The target is a DUF924 domain-containing protein from Alphaproteobacteria.

Target sequence: MRDSKQDILNFWFVESSPDQWFTYDPTYDDEIAERFTLTYTMACEGLGDAWSQSADGALALCLLFDQIPRHIFHGTPRMFATDTEALAVAKYAIKRGFDQGLPHEQRFFLYLPFEHSEKPADQKRSLELFEGIADHNPRAAHVARQRYDTFARFGRFPERNAILRRPSTKEELAYLKTITSPSKL

Starting minibinder sequence: SEKRKERRKELIEKIEKLMKEARKLREMLEELNKSGEFDEEKVDKIMDKRFKVYEKLEKLEEELSQ

Modelled complex:
């Protein structure tokens, strides 16, 4: 692949600040698109599969499949298109203990694919994983619990309905009126 | 040369077969997710097979670049 896994990690953890990760600023999103669209496309064809064999590589793939498209394709269905790939990498990495070799800030991004899943077993696992790092990141554990509760109530994330052109139920519409800020998608 | 041209054709055909296998393995992963069978053991097996296909592709691409 043209970019190294270290190029992705350096961009995300060194060149970026935490307040940029979830703001979806157009200038930041354009920079991500300029730097990583080709790498993302190549990874979608399997050209990054070797990266799954190490902690740093698995983390870079999770960022590439889970976070990068959320910036490049923000507000469109394509932002979710590779969530299954990110989740597969995360499951593979955790089974091998690769998460235990990462700092807790980096573990957060390896675990995010579970929080993004609309499957019951994955949401249960998300809660467990984020509770395991709560001493270092209590905000992340709190948000994972909120996402679990939303999923448990509706069986999906109503915040995605408009983007995915999914009709909302009456109960989901009432819920959507009560939230003041878009939460994580 | 004719020998070199023939070898190159054989390597390209092998690469194309492996790329098809890689796509099939990606499709299997999506089908596991849809079916609710996306458990850790099944995911691990598919991801191992994908890595092994990648290893074979790397070797063939190296031979092709001679």
């Amino acid at each position: 692949m043209r970019d190294s896994k270290q190029d992705i990690l350096n961009f995300w953890f060194v060149e970026s600040s935490p307040d940029q990760w979830f703001t979806y600023d157009p200038t930041y999103d354009d920079e991500i698109a300029e730097r990583f669209t080709l790498t993302y496309t190549m990874a979608c064809e399997g050209l990054g599969d070797a990266w799954s064999q190490s902690a740093d590589g698995a983390l870079a793939l999770c960022l590439l499949f889970d976070q990068i498209p959320r910036h490049i394709f923000h507000g469109t269905p394509r932002m979710f298109a590779t969530d299954t790939e990110a989740l597969a990498v995360a499951k593979y990495a955790i089974k091998r203990g690769f998460d235990q070799g990462l700092p807790h800030e980096q573990r957060f991004f390896l675990y995010l694919p579970f929080e993004h899943s609309e499957k019951p077993a994955d949401q249960k696992r998300s809660l467990e994983l984020f509770e395991g790092i709560a001493d270092h990141n209590p905000r992340a554990a709190h948000v994972a619990r909120q996402r679990y509760d939303t999923f448990a109530r509706f069986g999906r994330f109503p915040e995605r309905n408009a983007i995915l052109r999914r009709p909302s139920t009456k109960e989901e519409l009432a819920y959507l009126k009560t939230i003041t800020s878009p939460s994580k998608l | 040369s004719e020998k070199r041209k023939e070898r190159r054709k054989e390597l390209i055909e092998k690469i194309e077969k492996l790329m098809k296998e890689a796509r099939k393995l990606r499709e299997m992963l999506e089908e596991l997710n849809k079916s609710g069978e996306f458990d850790e053991e099944k995911v691990d097996k598919i991801m191992d097979k994908r890595f092994k296909v990648y290893e074979k592709l790397e070797k063939l691409e190296e031979e092709l670049s001679q």

All structures and binding outcomes here come from computation, not from experiment.

## Mutant 1

The binder substitutions Phe51→Ser and Tyr54→Leu, both in helix 2, are predicted to impair binding greatly. Originally, Phe51 rests against target Ala50 and Gln53, and Tyr54 against target Leu47 and Ala50. The mutant cannot be placed reliably, and the paired change does not show that either ring is required. The starting design remains the running best.

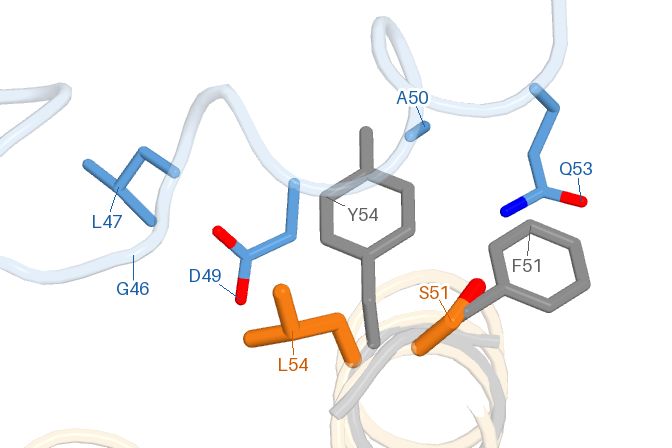
Phe51→Ser and Tyr54→Leu, overlaid on the earlier pose near target Leu47, Ala50 and Gln53, with old side chains gray, new ones orange and target residues blue. The close-ups each come from a single predicted structure, whose polar contacts are dashed; the discussion ignores those that don't recur across predictions.

## Mutant 2

With Asp48→Glu in helix 2, predicted binding is far weaker. Asp48 hydrogen-bonds to target Tyr92 and forms a salt bridge with target Arg96, whereas the mutant has no dependable pose. Since the charge is conserved, the extra methylene probably spoils the geometry. Asp48 stays.

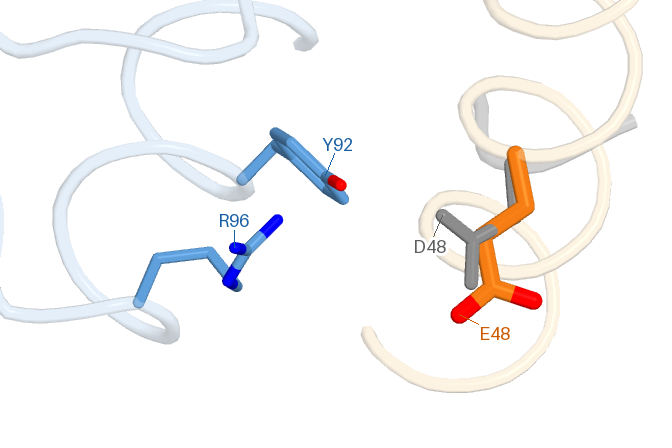
Asp48→Glu beside target Tyr92 and Arg96.

## Mutant 3

Asp44→Glu, a turn earlier in helix 2, is predicted to improve binding. Like the aspartate, Glu44 lies against target Tyr92 and Lys95 and pairs with target Arg96. Elsewhere, binder Tyr54 gains contact with target Asp49, while binder Met47 loses target Ala88. The longer side chain may reach the same partners more comfortably. This mutant becomes the running best.

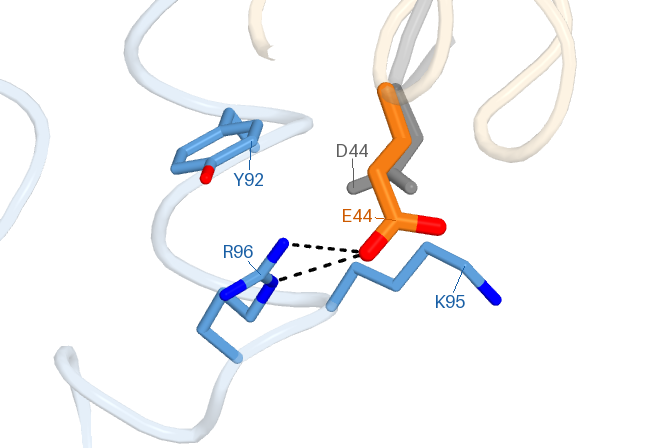
Asp44→Glu with target Tyr92, Lys95 and Arg96.

## Mutant 4

Arg50→Asn in helix 2 ranks far lower than the running best and is dropped. Arg50 lies along target Asp49 and forms salt bridges with target Asp49 and Glu85. No reliable pose emerges with asparagine, which is probably too short to span these acids and has no charge to complement them.

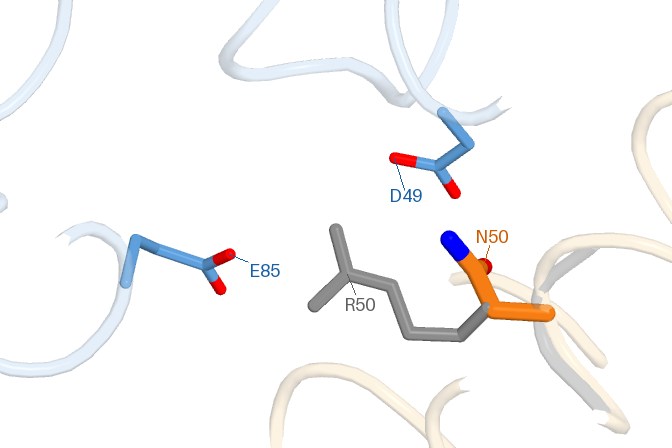
Arg50→Asn, overlaid on the earlier pose near target Asp49 and Glu85.

## Mutant 5

Leu29→Phe in helix 1 is predicted to impair binding severely. Leu29 sits against target Ala88, but the mutant's placement is uncertain. A rigid aromatic ring may fit poorly over this small helical residue, despite being hydrophobic. Leucine is retained.

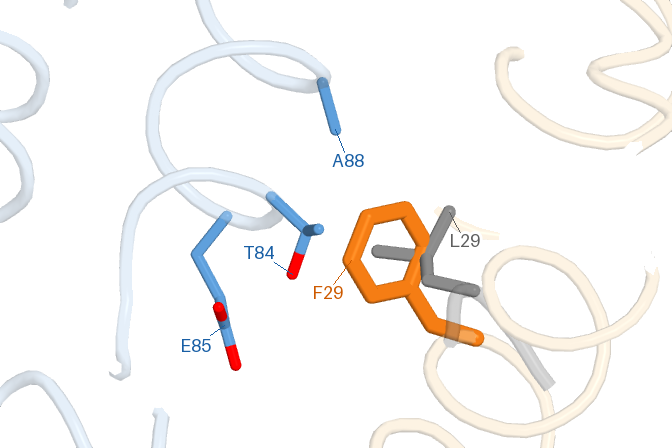
Leu29→Phe near target Thr84, Glu85 and Ala88.

## Mutant 6

Predicted binding is much weaker with Arg50→Glu, which is not kept. The substitution puts a negative charge where arginine paired with target Asp49 and Glu85, and the model settles on no trustworthy pose. Loss of the salt bridges, perhaps compounded by repulsion, is the likely cause.

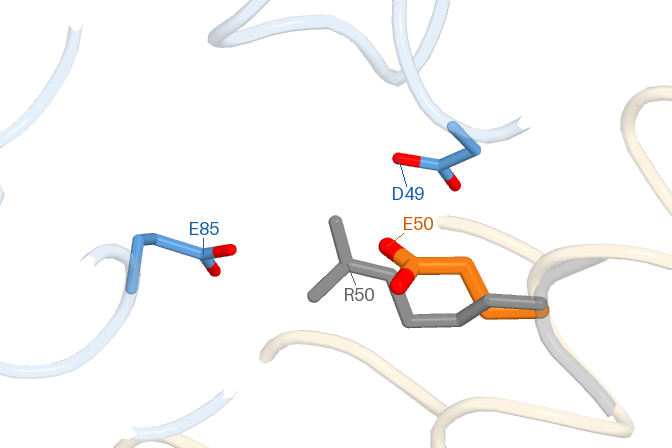
Arg50→Glu, overlaid on the earlier pose beside target Asp49 and Glu85.

## Mutant 7

Together, Met19→Trp and Leu29→Ala in helix 1 rank far lower. In the running best, Met19 only grazes target Glu45, and Leu29 covers target Ala88. The mutant has no credible pose. Added bulk at position 19 or lost packing at position 29 could be responsible, and both substitutions are discarded.

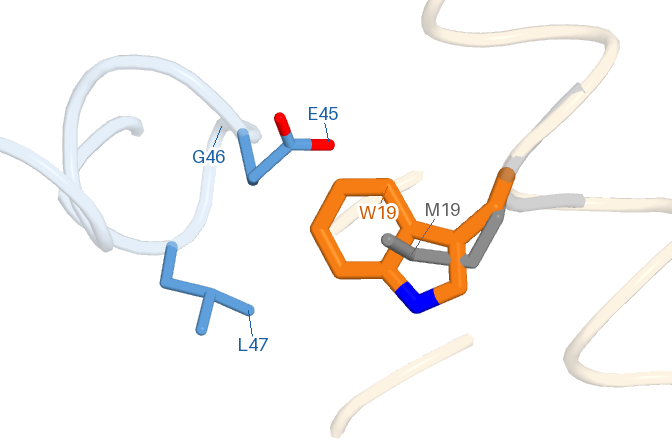
Met19→Trp, overlaid on the earlier pose near target Glu45, Gly46 and Leu47.

## Mutant 8

Arg50→Phe is predicted to impair binding heavily, so arginine stays. A nonpolar ring cannot replace the salt bridges to target Asp49 and Glu85, and the complex is again poorly defined. Neutral, acidic and aromatic replacements all rank far lower, suggesting that this patch needs a long, positively charged side chain.

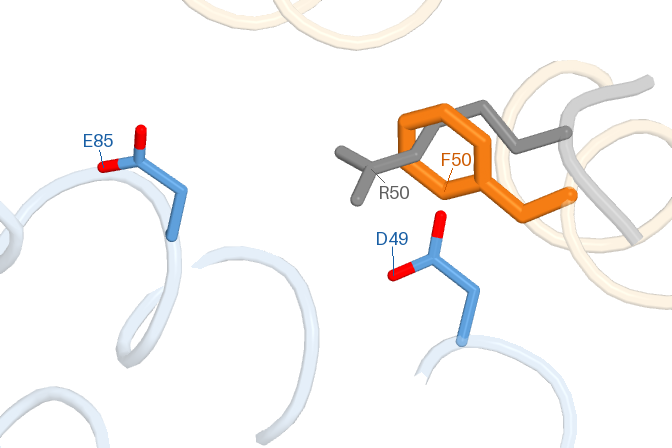
Arg50→Phe facing target Asp49 and Glu85.

## Mutant 9

Combining Phe38→Trp in the loop with Glu41→Leu in helix 2 makes predicted binding far weaker. Trp38 keeps phenylalanine's packing against target Thr84, Leu87, Ala88 and Lys91, along with the backbone hydrogen bond to Lys91. Leu41, like the glutamate, only brushes target Lys95. Binder Tyr54 loses contact with target Asp49, but these small differences do not explain so large a drop. Neither substitution is kept.

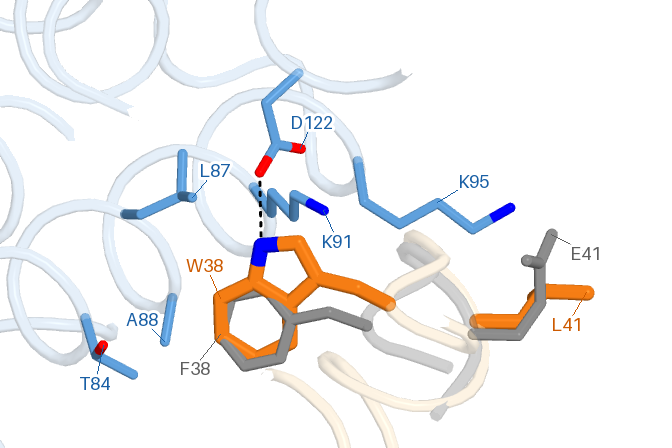
Phe38→Trp and Glu41→Leu with target Thr84, Leu87, Ala88, Lys91 and Lys95.

## Mutant 10

Glu41→Lys ranks lower and is set aside. The marginal contact with target Lys95 disappears, although binder Arg26 gains packing against target Glu85 and binder Glu30 a hydrogen bond to target Thr84. An acid near Lys95 may supply a loose electrostatic attraction that lysine would reverse.

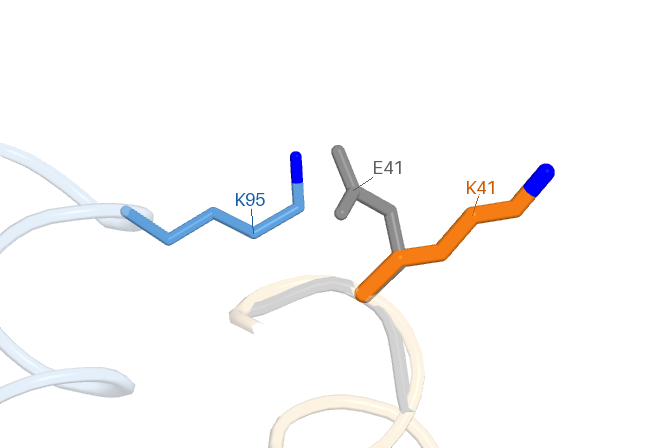
Glu41→Lys near target Lys95.

## Mutant 11

Predicted binding is stronger with Tyr54→Ser. Tyrosine packs against target Leu47, Asp49 and Ala50; serine stays against Asp49 and Ala50 and adds hydrogen bonds to their backbone. Binder Met19, Arg26 and Leu57 also gain packing against target Glu45, Cys44 and Leu47, respectively. A small hydroxyl-bearing residue seems to let the binder sit closer while satisfying exposed backbone groups. The mutant is the new running best.

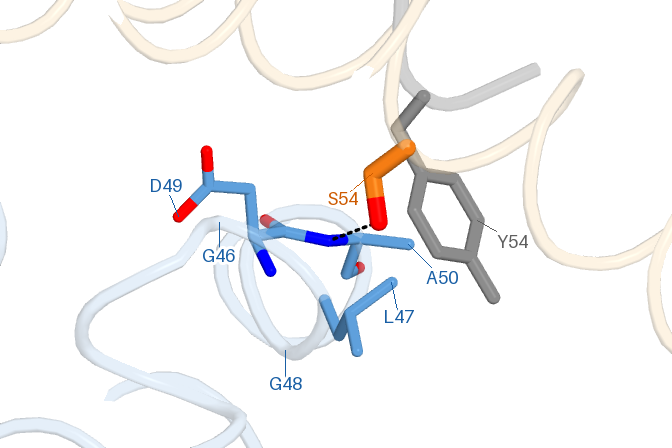
Tyr54→Ser beside target Leu47, Asp49 and Ala50.

## Mutant 12

Glu58→Val in helix 2 leaves predicted binding about the same. Glutamate skims target Leu47 and Ala50, and valine skims target Arg2 and Leu47. The position appears too peripheral for this change in chemistry to matter, and Glu58 remains.

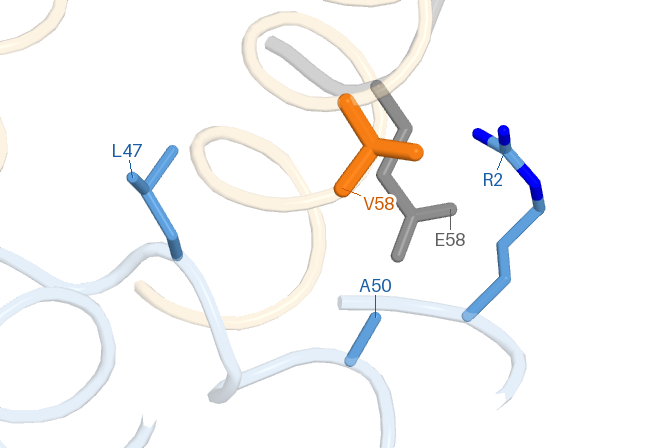
Glu58→Val near target Arg2, Leu47 and Ala50.

## Mutant 13

The helix 2 pair Glu40→Asp and Phe51→Ala is predicted to improve binding. Glu40 merely packs against target Lys91, whereas Asp40 forms a salt bridge with it. Ala51 keeps contact with target Gln53 but gives up target Ala50. Binder Met47 regains target Ala88, and binder Glu44 loses a salt bridge to target Lys95 that it makes in the running best. Better charge pairing or reduced bulk could account for the gain, and both substitutions are carried forward.

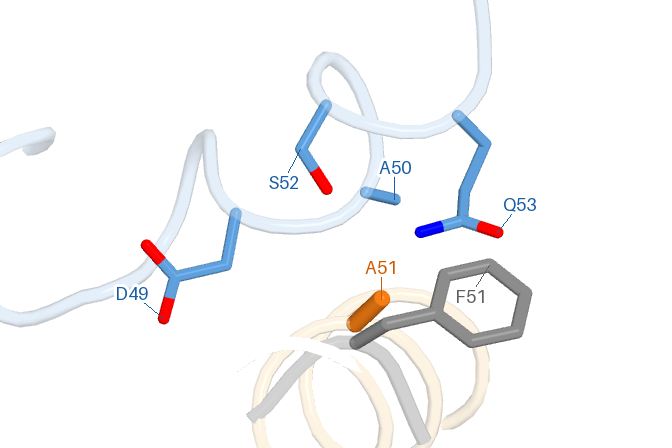
Phe51→Ala with target Asp49, Ala50, Ser52 and Gln53.

## Mutant 14

Arg26→Lys in helix 1 ranks about level with the running best. Lysine preserves the hydrogen bond to the backbone of target Cys44 but loses arginine's packing against target Cys44 and Glu45. A long, basic hydrogen-bond donor therefore seems sufficient. Arg26 is retained.

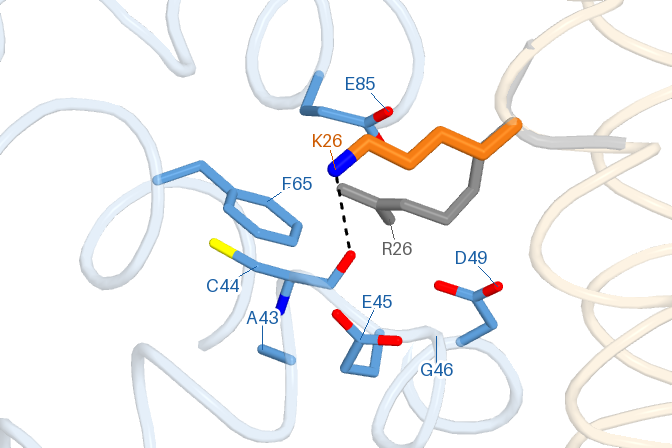
Arg26→Lys near target Cys44, Glu45 and Gly46.

## Mutant 15

Phe38→Pro is predicted to impair binding. Proline keeps none of the loop phenylalanine's contacts with target Thr84, Leu87, Ala88 and Lys91. Binder Leu29 also loses target Ala88, and binder Asn33 its hydrogen bond and packing with target Thr84, although binder Glu44 recovers its salt bridge to target Lys95. Phe38, which stays, probably anchors both the loop and the adjoining end of helix 1.

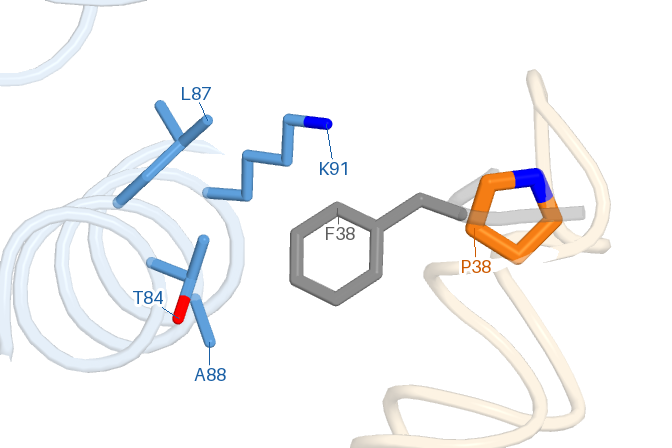
Phe38→Pro near target Thr84, Leu87, Ala88 and Lys91.

## Mutant 16

Predicted binding hardly changes with Ala22→Met in helix 1 and Glu61→Lys in helix 2. Ala22 only grazes target Glu45, while Met22 packs against target Gly46; Lys61 reaches target Leu47, where glutamate had no lasting contact. Binder Ser54 gains a hydrogen bond to the backbone of target Gly46, but binder Met47 loses target Val89. These gains and losses may offset each other, and the running best is unchanged.

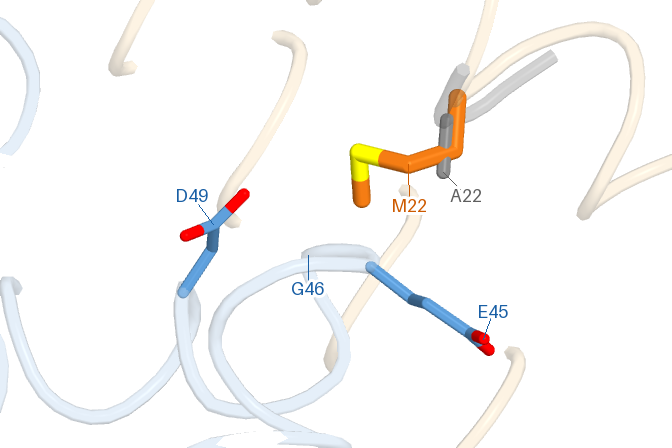
Ala22→Met near target Glu45, Gly46 and Asp49.

## Mutant 17

Ala22→Met with the loop substitution Gly36→Asp ranks lower and is not adopted. Met22 again meets target Gly46, and Asp36 brushes target Lys119, where glycine made no persistent contact. Binder Asn33 loses its packing against target Thr84 and hydrogen bonds to target Thr84 and Lys119. Because Met22 is tolerated in mutant 16, a loop distorted by losing its flexible glycine is the likelier explanation, though Gly36→Asp is not tested alone.

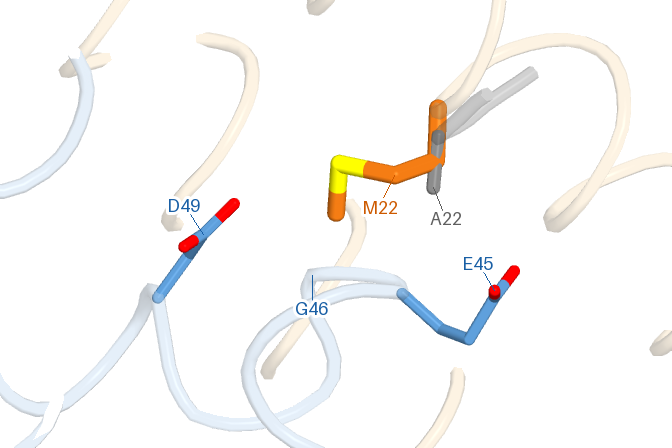
Ala22→Met with target Glu45, Gly46 and Asp49.

## Mutant 18

Asp40→Glu with Glu61→Asp has little effect on predicted binding, and the running best stands. Position 40 reverts from a salt bridge with target Lys91 to simple packing, while neither acid at position 61 holds a target contact. The salt bridge thus looks dispensable, hinting that Ala51 contributes to the gain in mutant 13, although no mutant isolates it.

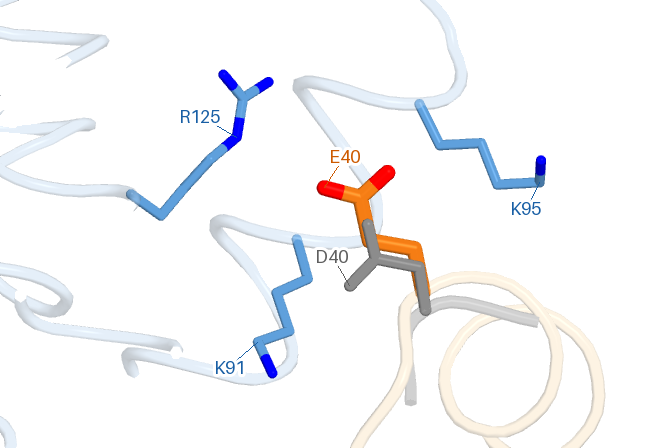
Asp40→Glu near target Lys91, Lys95 and Arg125.

## Overall best design

Mutant 13 is the overall best, carrying Glu40→Asp, Asp44→Glu, Phe51→Ala and Tyr54→Ser. It ranks far higher than the starting design, and its interface is predicted with confidence.

Final sequence: SEKRKERRKELIEKIEKLMKEARKLREMLEELNKSGEFDDEKVEKIMDKRAKVSEKLEKLEEELSQ

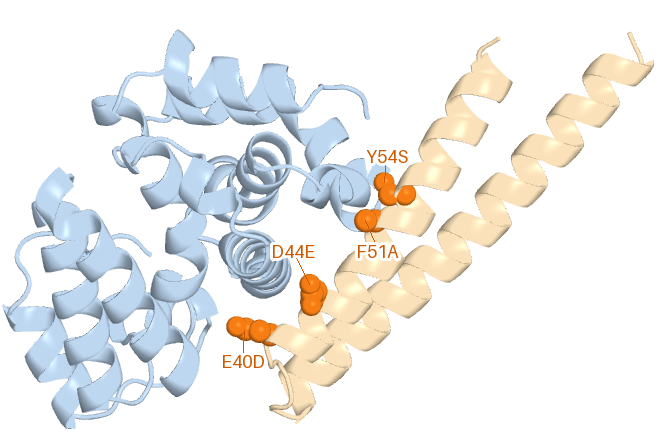
The whole final complex, with the target pale blue, the binder pale orange and side chains that differ from the start shown as orange spheres.

## What the target wants

The predictions favor a binder with complementary charges on either side of a hydrophobic patch. Binder Arg50 meets target Asp49 and Glu85, while binder Glu44 and Asp48 meet target Tyr92 and Arg96. Length matters as well as charge, with glutamate preferred at position 44 and aspartate at position 48. Either acid appears to serve at position 40, beside target Lys91.

Binder Leu29, Phe38, Val43 and Met47 cover the patch around target Ala88, and binder Asn33 hydrogen-bonds to target Thr84 and Lys119. Val43, Met47 and Asn33 are never varied, so their roles rest on modelled contacts alone. Along the target stretch from Cys44 to Gln53, the predictions favor serine at binder position 54 for backbone hydrogen bonding and accommodate alanine at position 51. Arginine and lysine both suit position 26.

The predictions argue against losing the positive charge at binder position 50, lengthening Asp48, or placing phenylalanine at position 29, lysine at 41 or proline at 38. Replacing Gly36 or enlarging Phe38 also looks risky, though that evidence comes from paired substitutions. The changes tried at peripheral positions 22, 58 and 61 bring no predicted gain.